Client: The target is a PepSY domain-containing protein from Nostocales.

Target sequence: MRLPIFITTGLLLTLSLNAPVISQTPSPAAQSPAIAKSQLNQLTINRQLWKKQNIRNYRYQLSRSCFCAPKASGPIVVKVRKGKKTSITDAAGQSVDQEIFKQYDTIPKLFNVIEDAIAKKASNLTVQYDPKLGYPTQINIDYNSQMADEEIYLTIEKFQKIK

Starting binder: QSLEEELREYYRKVKRERTAPNILQFKLYSAYLYARSTPKEQRFIIRLMREFRRDFPEAFDEIYRMLSKKEKKRRFFEKILNSNQ

Predicted starting complex, target first:
């Protein structure tokens, strides 16, 4: 699961091989080109894995964590049919402000969020993917490490195919 | 409703619905409020965050390791860790 293989040889989490660099995740104002290339490669692999599944009818739960009021965080339940979002509700089935979550309301849009973060050279980007289906399960973005309060954390869970 | 009442009610909900996103959002919202609070409210937020550290130690440690290098965020979490400073 650990990505930093490409970034650092000793970085393990399982805790890297004597690489103290992992304890010091220094984030320059922008990601290095090698890290960005590795993240783009992982995005490409996982987007293709997802596409191969040909899953067009599904649901998932999305949470967005930010330095913001809880109203903007969800969790929301997203339902997608024929590749298009058909509903967004909270966990209890009640209406939510769909505009807040519009960028996150299909799995392809989540891949686009990751791609946009790479293109904008975010200071820090961490993504975990479902190893079987390829969809993102966690997306953590720090666009500019010099600015406070701009980090975004997206959690995708309870994924299920539906009819 | 006062900040203390709002945040304590929110924390009770987080303790009932112990999901990783809820726990994370509570932490981020507490930090957001801390930066915008009076000294009295800040003392309450720090006290509540020490309860949070006790109740969710693994989640607290994970978030602390994920901190950006921004000094204000680091100092907030360090105040939670250092009760006698």
């Amino acid at each position: 699961m650990r990505l930093p293989i490409f970034i650092t040889t000793g970085l393990l989490l399982t805790l890297s091989l004597n690489a103290p660099v992992i304890s010091q995740t220094p984030s320059p104002a922008a990601q290095s080109p090698a890290i960005a290339k590795s993240q783009l490669n992982q995005l490409t692999i996982n987007r293709q894995l997802w596409k191969k599944q040909n899953i067009r009818n599904y649901r998932y739960q999305l949470s967005r964590s930010c330095f913001c009021a809880p109203k903007a965080s969800g969790p929301i339940v997203v339902k997608v049919r024929k590749g298009k979002k058909t509903s967004i509700t909270d966990a209890a089935g009640q209406s939510v402000d769909q505009e807040i979550f519009k960028q996150y309301d299909t799995i392809p849009k989540l891949f686009n969020v990751i791609e946009d973060a790479i293109a904008k050279k975010a200071s820090n980007l961490t993504v975990q993917y479902d190893p079987k289906l390829g969809y993102p399960t966690q997306i953590n973005i720090d666009y500019n490490s010099q600015m406070a309060d701009e980090e975004i954390y997206l959690t995708i869970e309870k994924f299920q195919k539906i009819k | 409703q006062s900040l203390e009442e709002e945040l304590r009610e929110y924390y009770r909900k987080v303790k009932r619905e112990r999901t990783a996103p809820n726990i994370l959002q509570f932490k981020l919202y507490s930090a957001y409020l801390y930066a915008r609070s009076t000294p009295k409210e800040q003392r309450f937020i720090i006290r509540l965050m020490r309860e949070f550290r006790r109740d969710f130690p693994e989640a607290f440690d994970e978030i602390y390791r994920m901190l950006s290098k921004k000094e204000k965020k680091r100092r907030f979490f360090e105040k939670i860790l250092n009760s006698n400073q």

Consultant: All structures and outcomes here are inferred from computed predictions, not measured.

Client: Does the binder variant Leu24→Tyr/Gln25→Glu/Arg36→Lys improve predicted binding?

Consultant: These residues share helix 2, but the starting design has no reliable placement on the target, so their contacts are unknown. The prediction is a regression. The variant is also unplaced, leaving no contacts to explain why, and the start remains the running best.

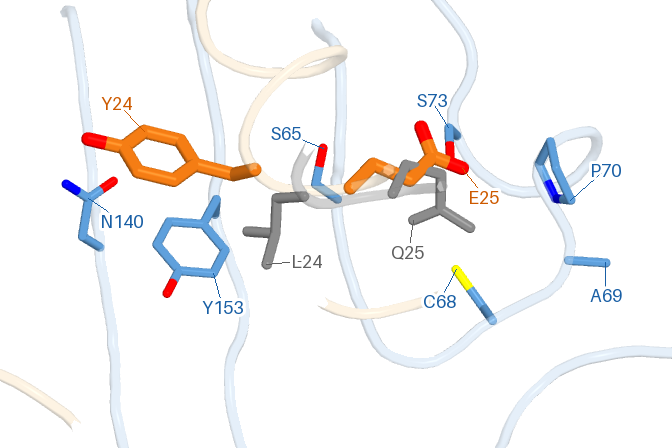
Binder mutations Gln25→Glu/Leu24→Tyr near target Ser65, Cys68 and Tyr153, with old side chains gray, new ones orange and target residues blue. The close-ups each come from a single predicted structure, whose polar contacts are dashed; some don't hold up in repeat predictions, and the text doesn't count them.

Client: Is Leu24→Ile/Leu28→Val/Lys69→Arg, in helix 2 and a loop, predicted to bind better or worse than the running best?

Consultant: Again, the old contacts are unknown. It is predicted to bind worse, and still finds no convincing position. Isoleucine and valine suit helices less well than leucine, which might contribute.

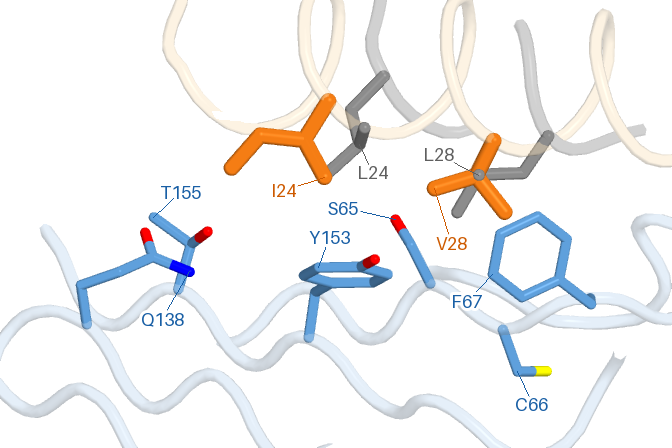
Leu28→Val/Leu24→Ile, with target Ser65, Phe67 and Tyr153.

Client: Would Gln25→Ile/Tyr32→Lys, at two helix 2 positions without known contacts, be expected to bind less well?

Consultant: Yes, less well in the prediction, so we keep the start. An amide and an aromatic ring are removed, but the docking is too uncertain to say which matters.

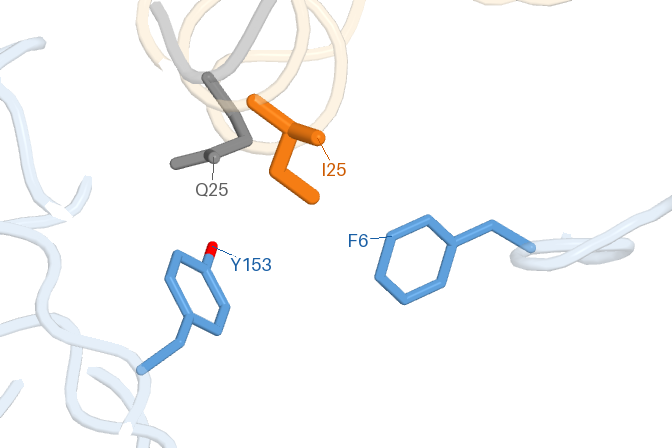
Gln25→Ile with target Phe6 and Tyr153, the old binder overlaid on the new pose.

Client: I'm deciding whether to order Leu28→Met/Ala31→Ile, also in helix 2. Is it predicted to bind better or worse?

Consultant: Neither original residue has an established partner. Predicted binding improves, making this the running best, now with a credible pose. Binder Met28 lies against target Ser65, Cys66, Phe67 and Tyr153, and binder Ile31 meets Phe67. Flexible methionine and a larger hydrophobic neighbour probably cover this partly aromatic patch together, though their contributions can't be separated.

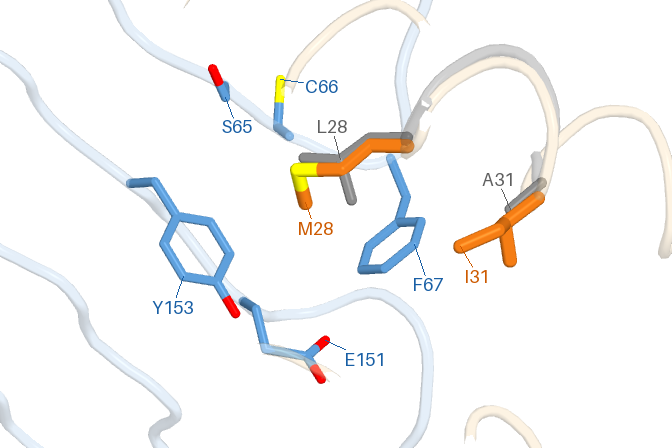
Leu28→Met/Ala31→Ile, with target Ser65, Cys66, Phe67 and Tyr153.

Client: Ile23 in helix 2 and Lys72 in helix 5 make no lasting target contact. Would you expect Ile23→Lys/Lys72→Glu to destabilise the complex?

Consultant: No, the model suggests it is stabilised, and both mutations are kept. Binder Lys23 stays off the target, while Glu72 grazes target Ile5 and Ala148. The binder repositions, and its Lys70 loses a salt bridge to target Glu150. These contacts don't explain the gain.

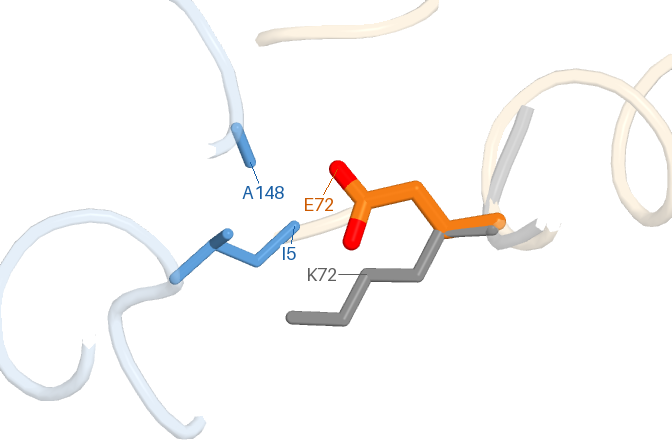
Lys72→Glu with target Ile5 and Ala148, the old binder overlaid on the new pose.

Client: In helix 2, Tyr29 rests on target Cys68, Ala69 and Pro70, and Tyr32 on Phe67. Categorise the predicted effect of Tyr29→Phe/Tyr32→Phe: affinity-enhancing, affinity-reducing or affinity-neutral.

Consultant: Strongly affinity-reducing in the prediction, with no dependable pose left. Only the hydroxyls are removed, so at least one may matter, perhaps by suiting a partly exposed edge. Neither had a hydrogen bond to the target that would explain it.

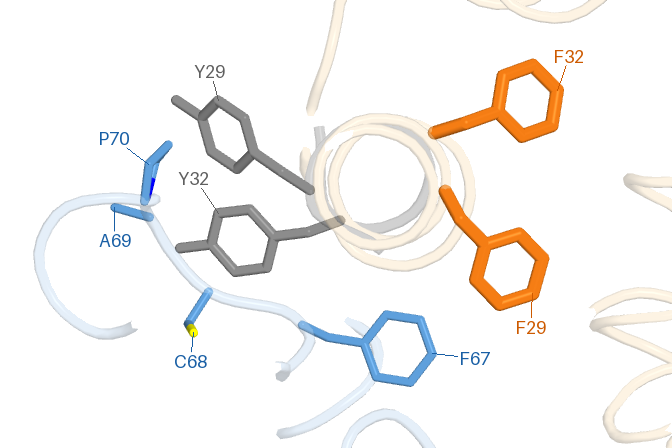
Tyr29→Phe/Tyr32→Phe overlaid on the earlier pose, with target Phe67, Cys68, Ala69 and Pro70.

Client: Binder Leu24 touches target Ser65 and Tyr153, beside the patches under Met28 and Tyr29. Is Leu24→Phe/Met28→Phe/Tyr29→His an improvement?

Consultant: No, it is a large predicted regression, and the docking becomes uncertain. Two rigid rings may crowd a surface that accommodates leucine and methionine, while histidine offers less hydrophobic cover than tyrosine. Any of the three could be responsible.

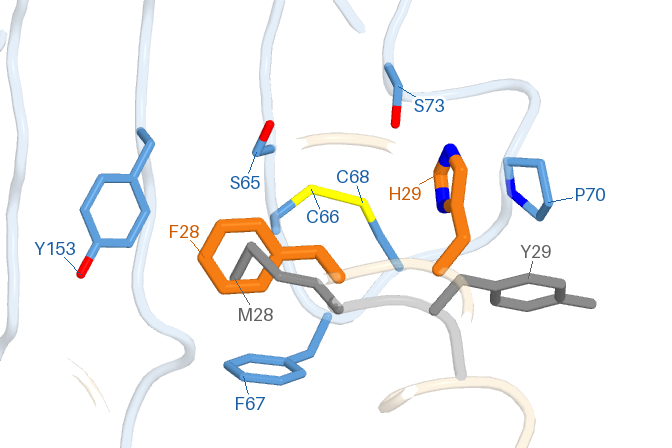
Met28→Phe/Tyr29→His, with target Phe67, Cys68, Pro70 and Tyr153.

Client: Would Tyr29→Val/Lys70→Ser/Glu72→Ile be expected to bind better or worse than the running best?

Consultant: Tyr29 covers the target's loop around Pro70, and Glu72 only brushes Ile5 and Ala148. Binder Lys70, in a loop, forms salt bridges with target Asp142 and Glu151, hydrogen-bonds to the backbone of Asn144 and Met147, and leans on Ser145. The variant is predicted to be far worse and has no settled position. Serine lacks the reach and charge for that acidic site, a plausible cause, although losing the tyrosine ring could also hurt.

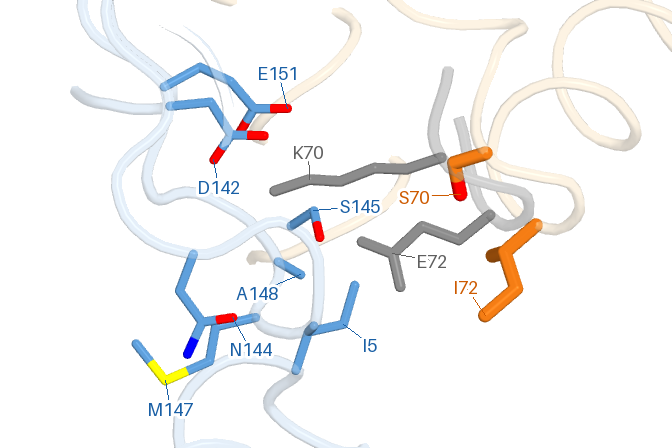
Lys70→Ser/Glu72→Ile overlaid on the earlier pose, with target Asp142, Ala148 and Glu151.

Client: Is Leu24→Met/Ser37→His/Lys70→Arg predicted to bind less well? Leu24 contacts target Ser65 and Tyr153, Lys70 fills the acidic site, and Ser37 is in a loop without a target partner.

Consultant: Yes, much less well by prediction, and no trustworthy pose remains. Arginine keeps the charge, but its broad, flat tip may not fit where lysine's compact amine does. The other mutations leave that unproven.

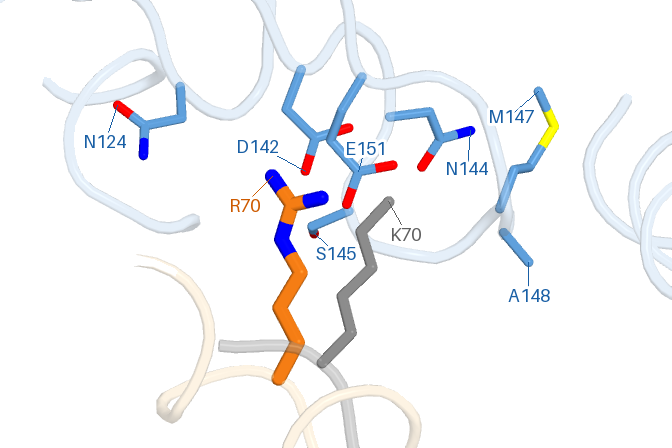
Lys70→Arg overlaid on the earlier pose, with target Asp142, Asn144, Met147 and Glu151.

Client: I'm considering ordering Ser2→Thr/Ser68→Ala/Glu71→Pro. These sit in the opening loop, helix 4 and helix 5, none in steady contact with the target. Better or worse?

Consultant: Better; predicted binding improves, and this becomes the running best. The pose moves, yet the new residues gain no persistent contacts. Alanine favours helices and proline can suit a helix's start, so they may steady the binder around its Lys70.

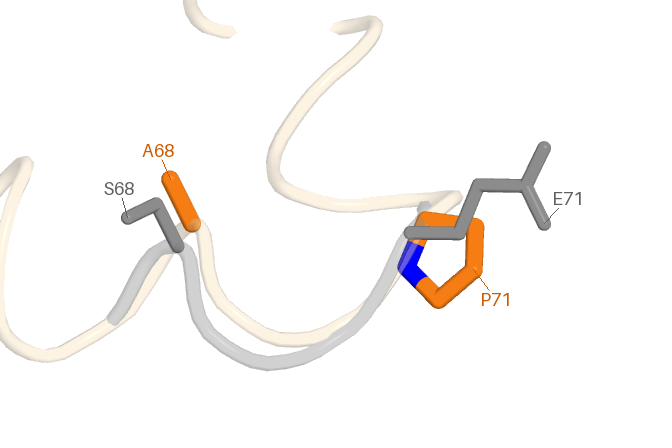
Glu71→Pro/Ser68→Ala, with no target residue close enough to draw.

Client: Would you expect Lys27→Pro/Glu62→Lys/Lys73→Asn to destabilise the complex?

Consultant: Lys27 in helix 2 and Glu62 in helix 4 have no regular target partners, while Lys73 in helix 5 touches target Phe67 and forms a salt bridge with Asp149. The complex is predicted to be stabilised, so all three carry forward. Asn73 gives up that bridge and just skims target Phe67 and Glu151, and Pro27 and Lys62 stay clear. The binder shifts, and the backbone of its Pro21 gains a hydrogen bond to target Ser65. Pro27 might reshape helix 2 to allow this.

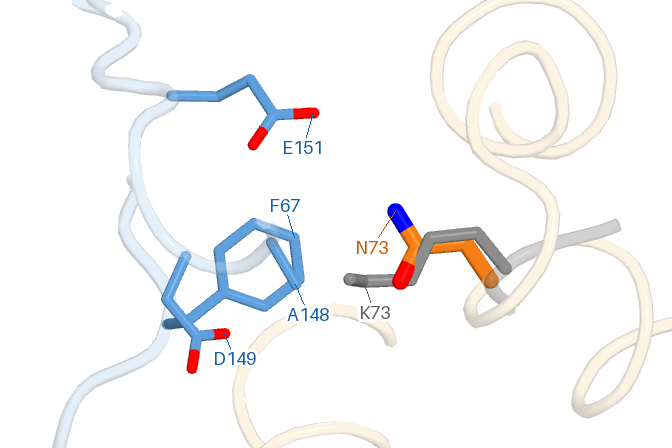
Lys73→Asn, with target Phe67, Asp149 and Glu151.

Client: Categorise Thr38→Ser/Arg47→Asn, at loop and helix 3 positions that don't engage the target.

Consultant: Affinity-neutral in the prediction, so the running best stands. The replacements don't engage it either, which probably explains the tolerance.

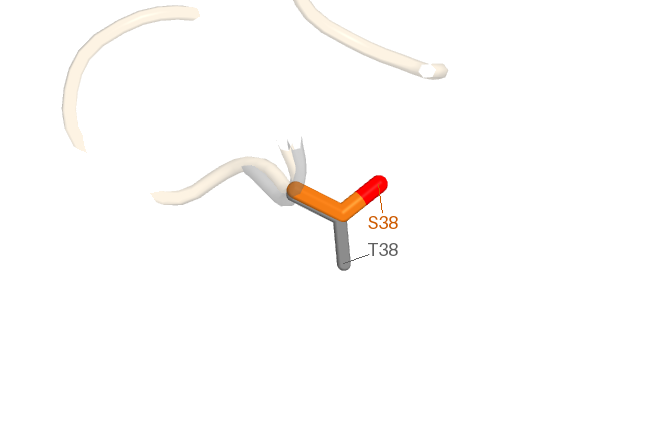
Thr38→Ser, the old binder overlaid on the new pose, with no target residue close enough to draw.

Client: Does Arg12→Glu/Arg47→Asn/Glu78→Asp improve modelled binding? Those residues, in helices 1, 3 and 5, also lack stable target contacts.

Consultant: No; predicted binding is about the same, and the mutations aren't kept. No contacts appear, and the binder seems to tolerate losing positive charge away from the interface.

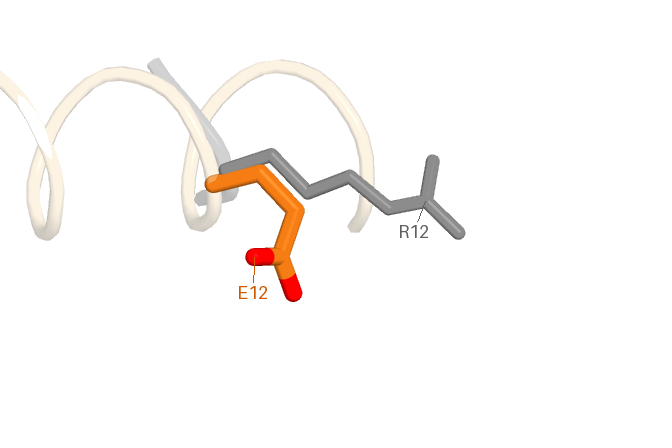
Arg12→Glu, with no target residue close enough to draw.

Client: Glu72 now just reaches target Ala148, while Asn22 in helix 2 and Arg75 in helix 5 have no consistent contact. Is Asn22→Leu/Glu72→Trp/Arg75→Glu predicted to bind better or worse?

Consultant: Better, the model predicts, and it becomes the running best. Binder Trp72 spreads over target Gln146, Met147 and Ala148, while Leu22 and Glu75 remain uninvolved. Its broad ring probably helps by covering the loop beside the acidic site, though it isn't tested alone.

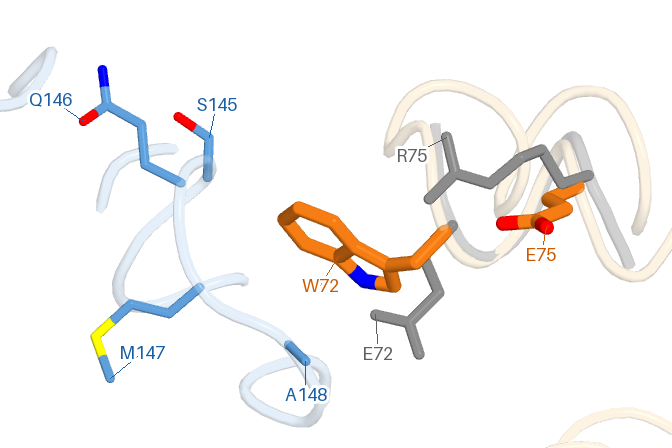
Glu72→Trp/Arg75→Glu, with target Gln146, Met147 and Ala148.

Client: Tyr32 lies against target Phe67 and Cys68, and Lys70 keeps its salt bridges and backbone hydrogen bonds. Would Tyr32→Leu/Lys70→Ile be expected to bind less well?

Consultant: Yes, predicted binding falls sharply. Leu32 retains only target Cys68, and Ile70 merely grazes Ser145 and Glu151. As the pose shifts, binder Gln25 meets target Ser65, but binder Leu67 leaves Tyr153 and Trp72 leaves Gln146 and Met147. Isoleucine cannot pair with carboxylates or backbone oxygens through its side chain, which likely loosens this region. The lost aromatic contact may add to that.

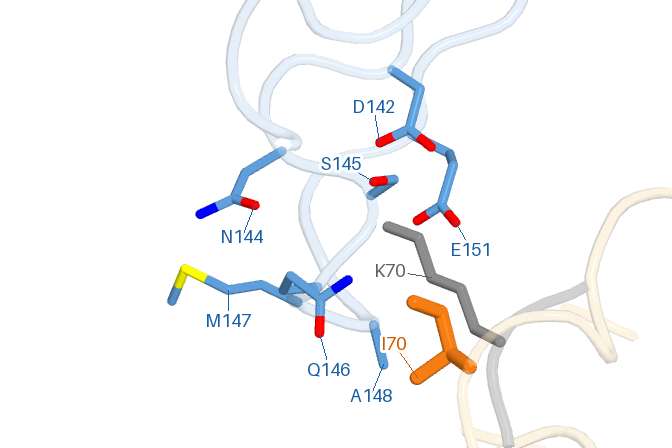
Lys70→Ile, with target Asp142, Ser145 and Glu151.

Client: Which design is best overall?

Consultant: The one from the Asn22→Leu/Glu72→Trp/Arg75→Glu trial. It is predicted to bind far better than the start, with a confidently modelled interface.

Final binder: QTLEEELREYYRKVKRERTAPLKLQFPMYSIYLYARSTPKEQRFIIRLMREFRRDFPEAFDKIYRMLAKKPWNREFFEKILNSNQ

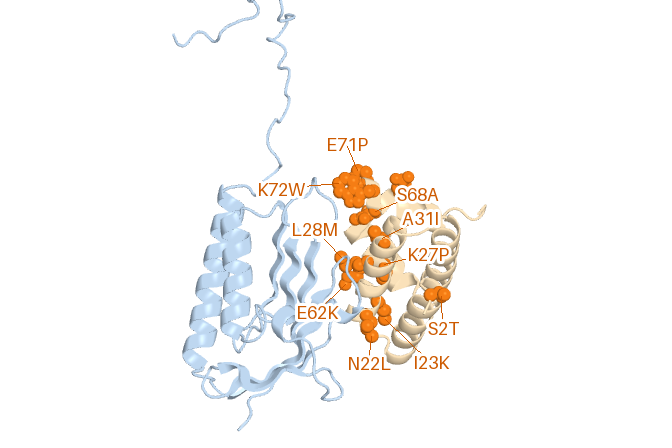
The final complex, target pale blue and binder pale orange, with side chains that differ from the start as orange spheres.

Client: What does this target want from a binder?

Consultant: The predictions favor mostly hydrophobic cover over target Ser65 through Pro70 and Tyr153. Binder helix 2 supplies aliphatic Leu24 and Ile31, flexible Met28, and aromatic Tyr29 and Tyr32. Binder Tyr10 adds contact with target Pro70, and binder Met66 and Leu67 with Tyr153. Polar links come from binder Gln25, whose amide bonds to the backbone of target Cys66 and Cys68, and from the Pro21 backbone to target Ser65.

They also favor lysine at binder position 70, reaching target Asp142, Glu151 and the nearby backbone, with a broad ring like Trp72 on the adjoining loop. They argue against replacing Lys70, even with arginine, altering Tyr29 or Tyr32, or putting rings at 24 and 28. Every trial combines mutations, so these preferences for individual positions remain inferences.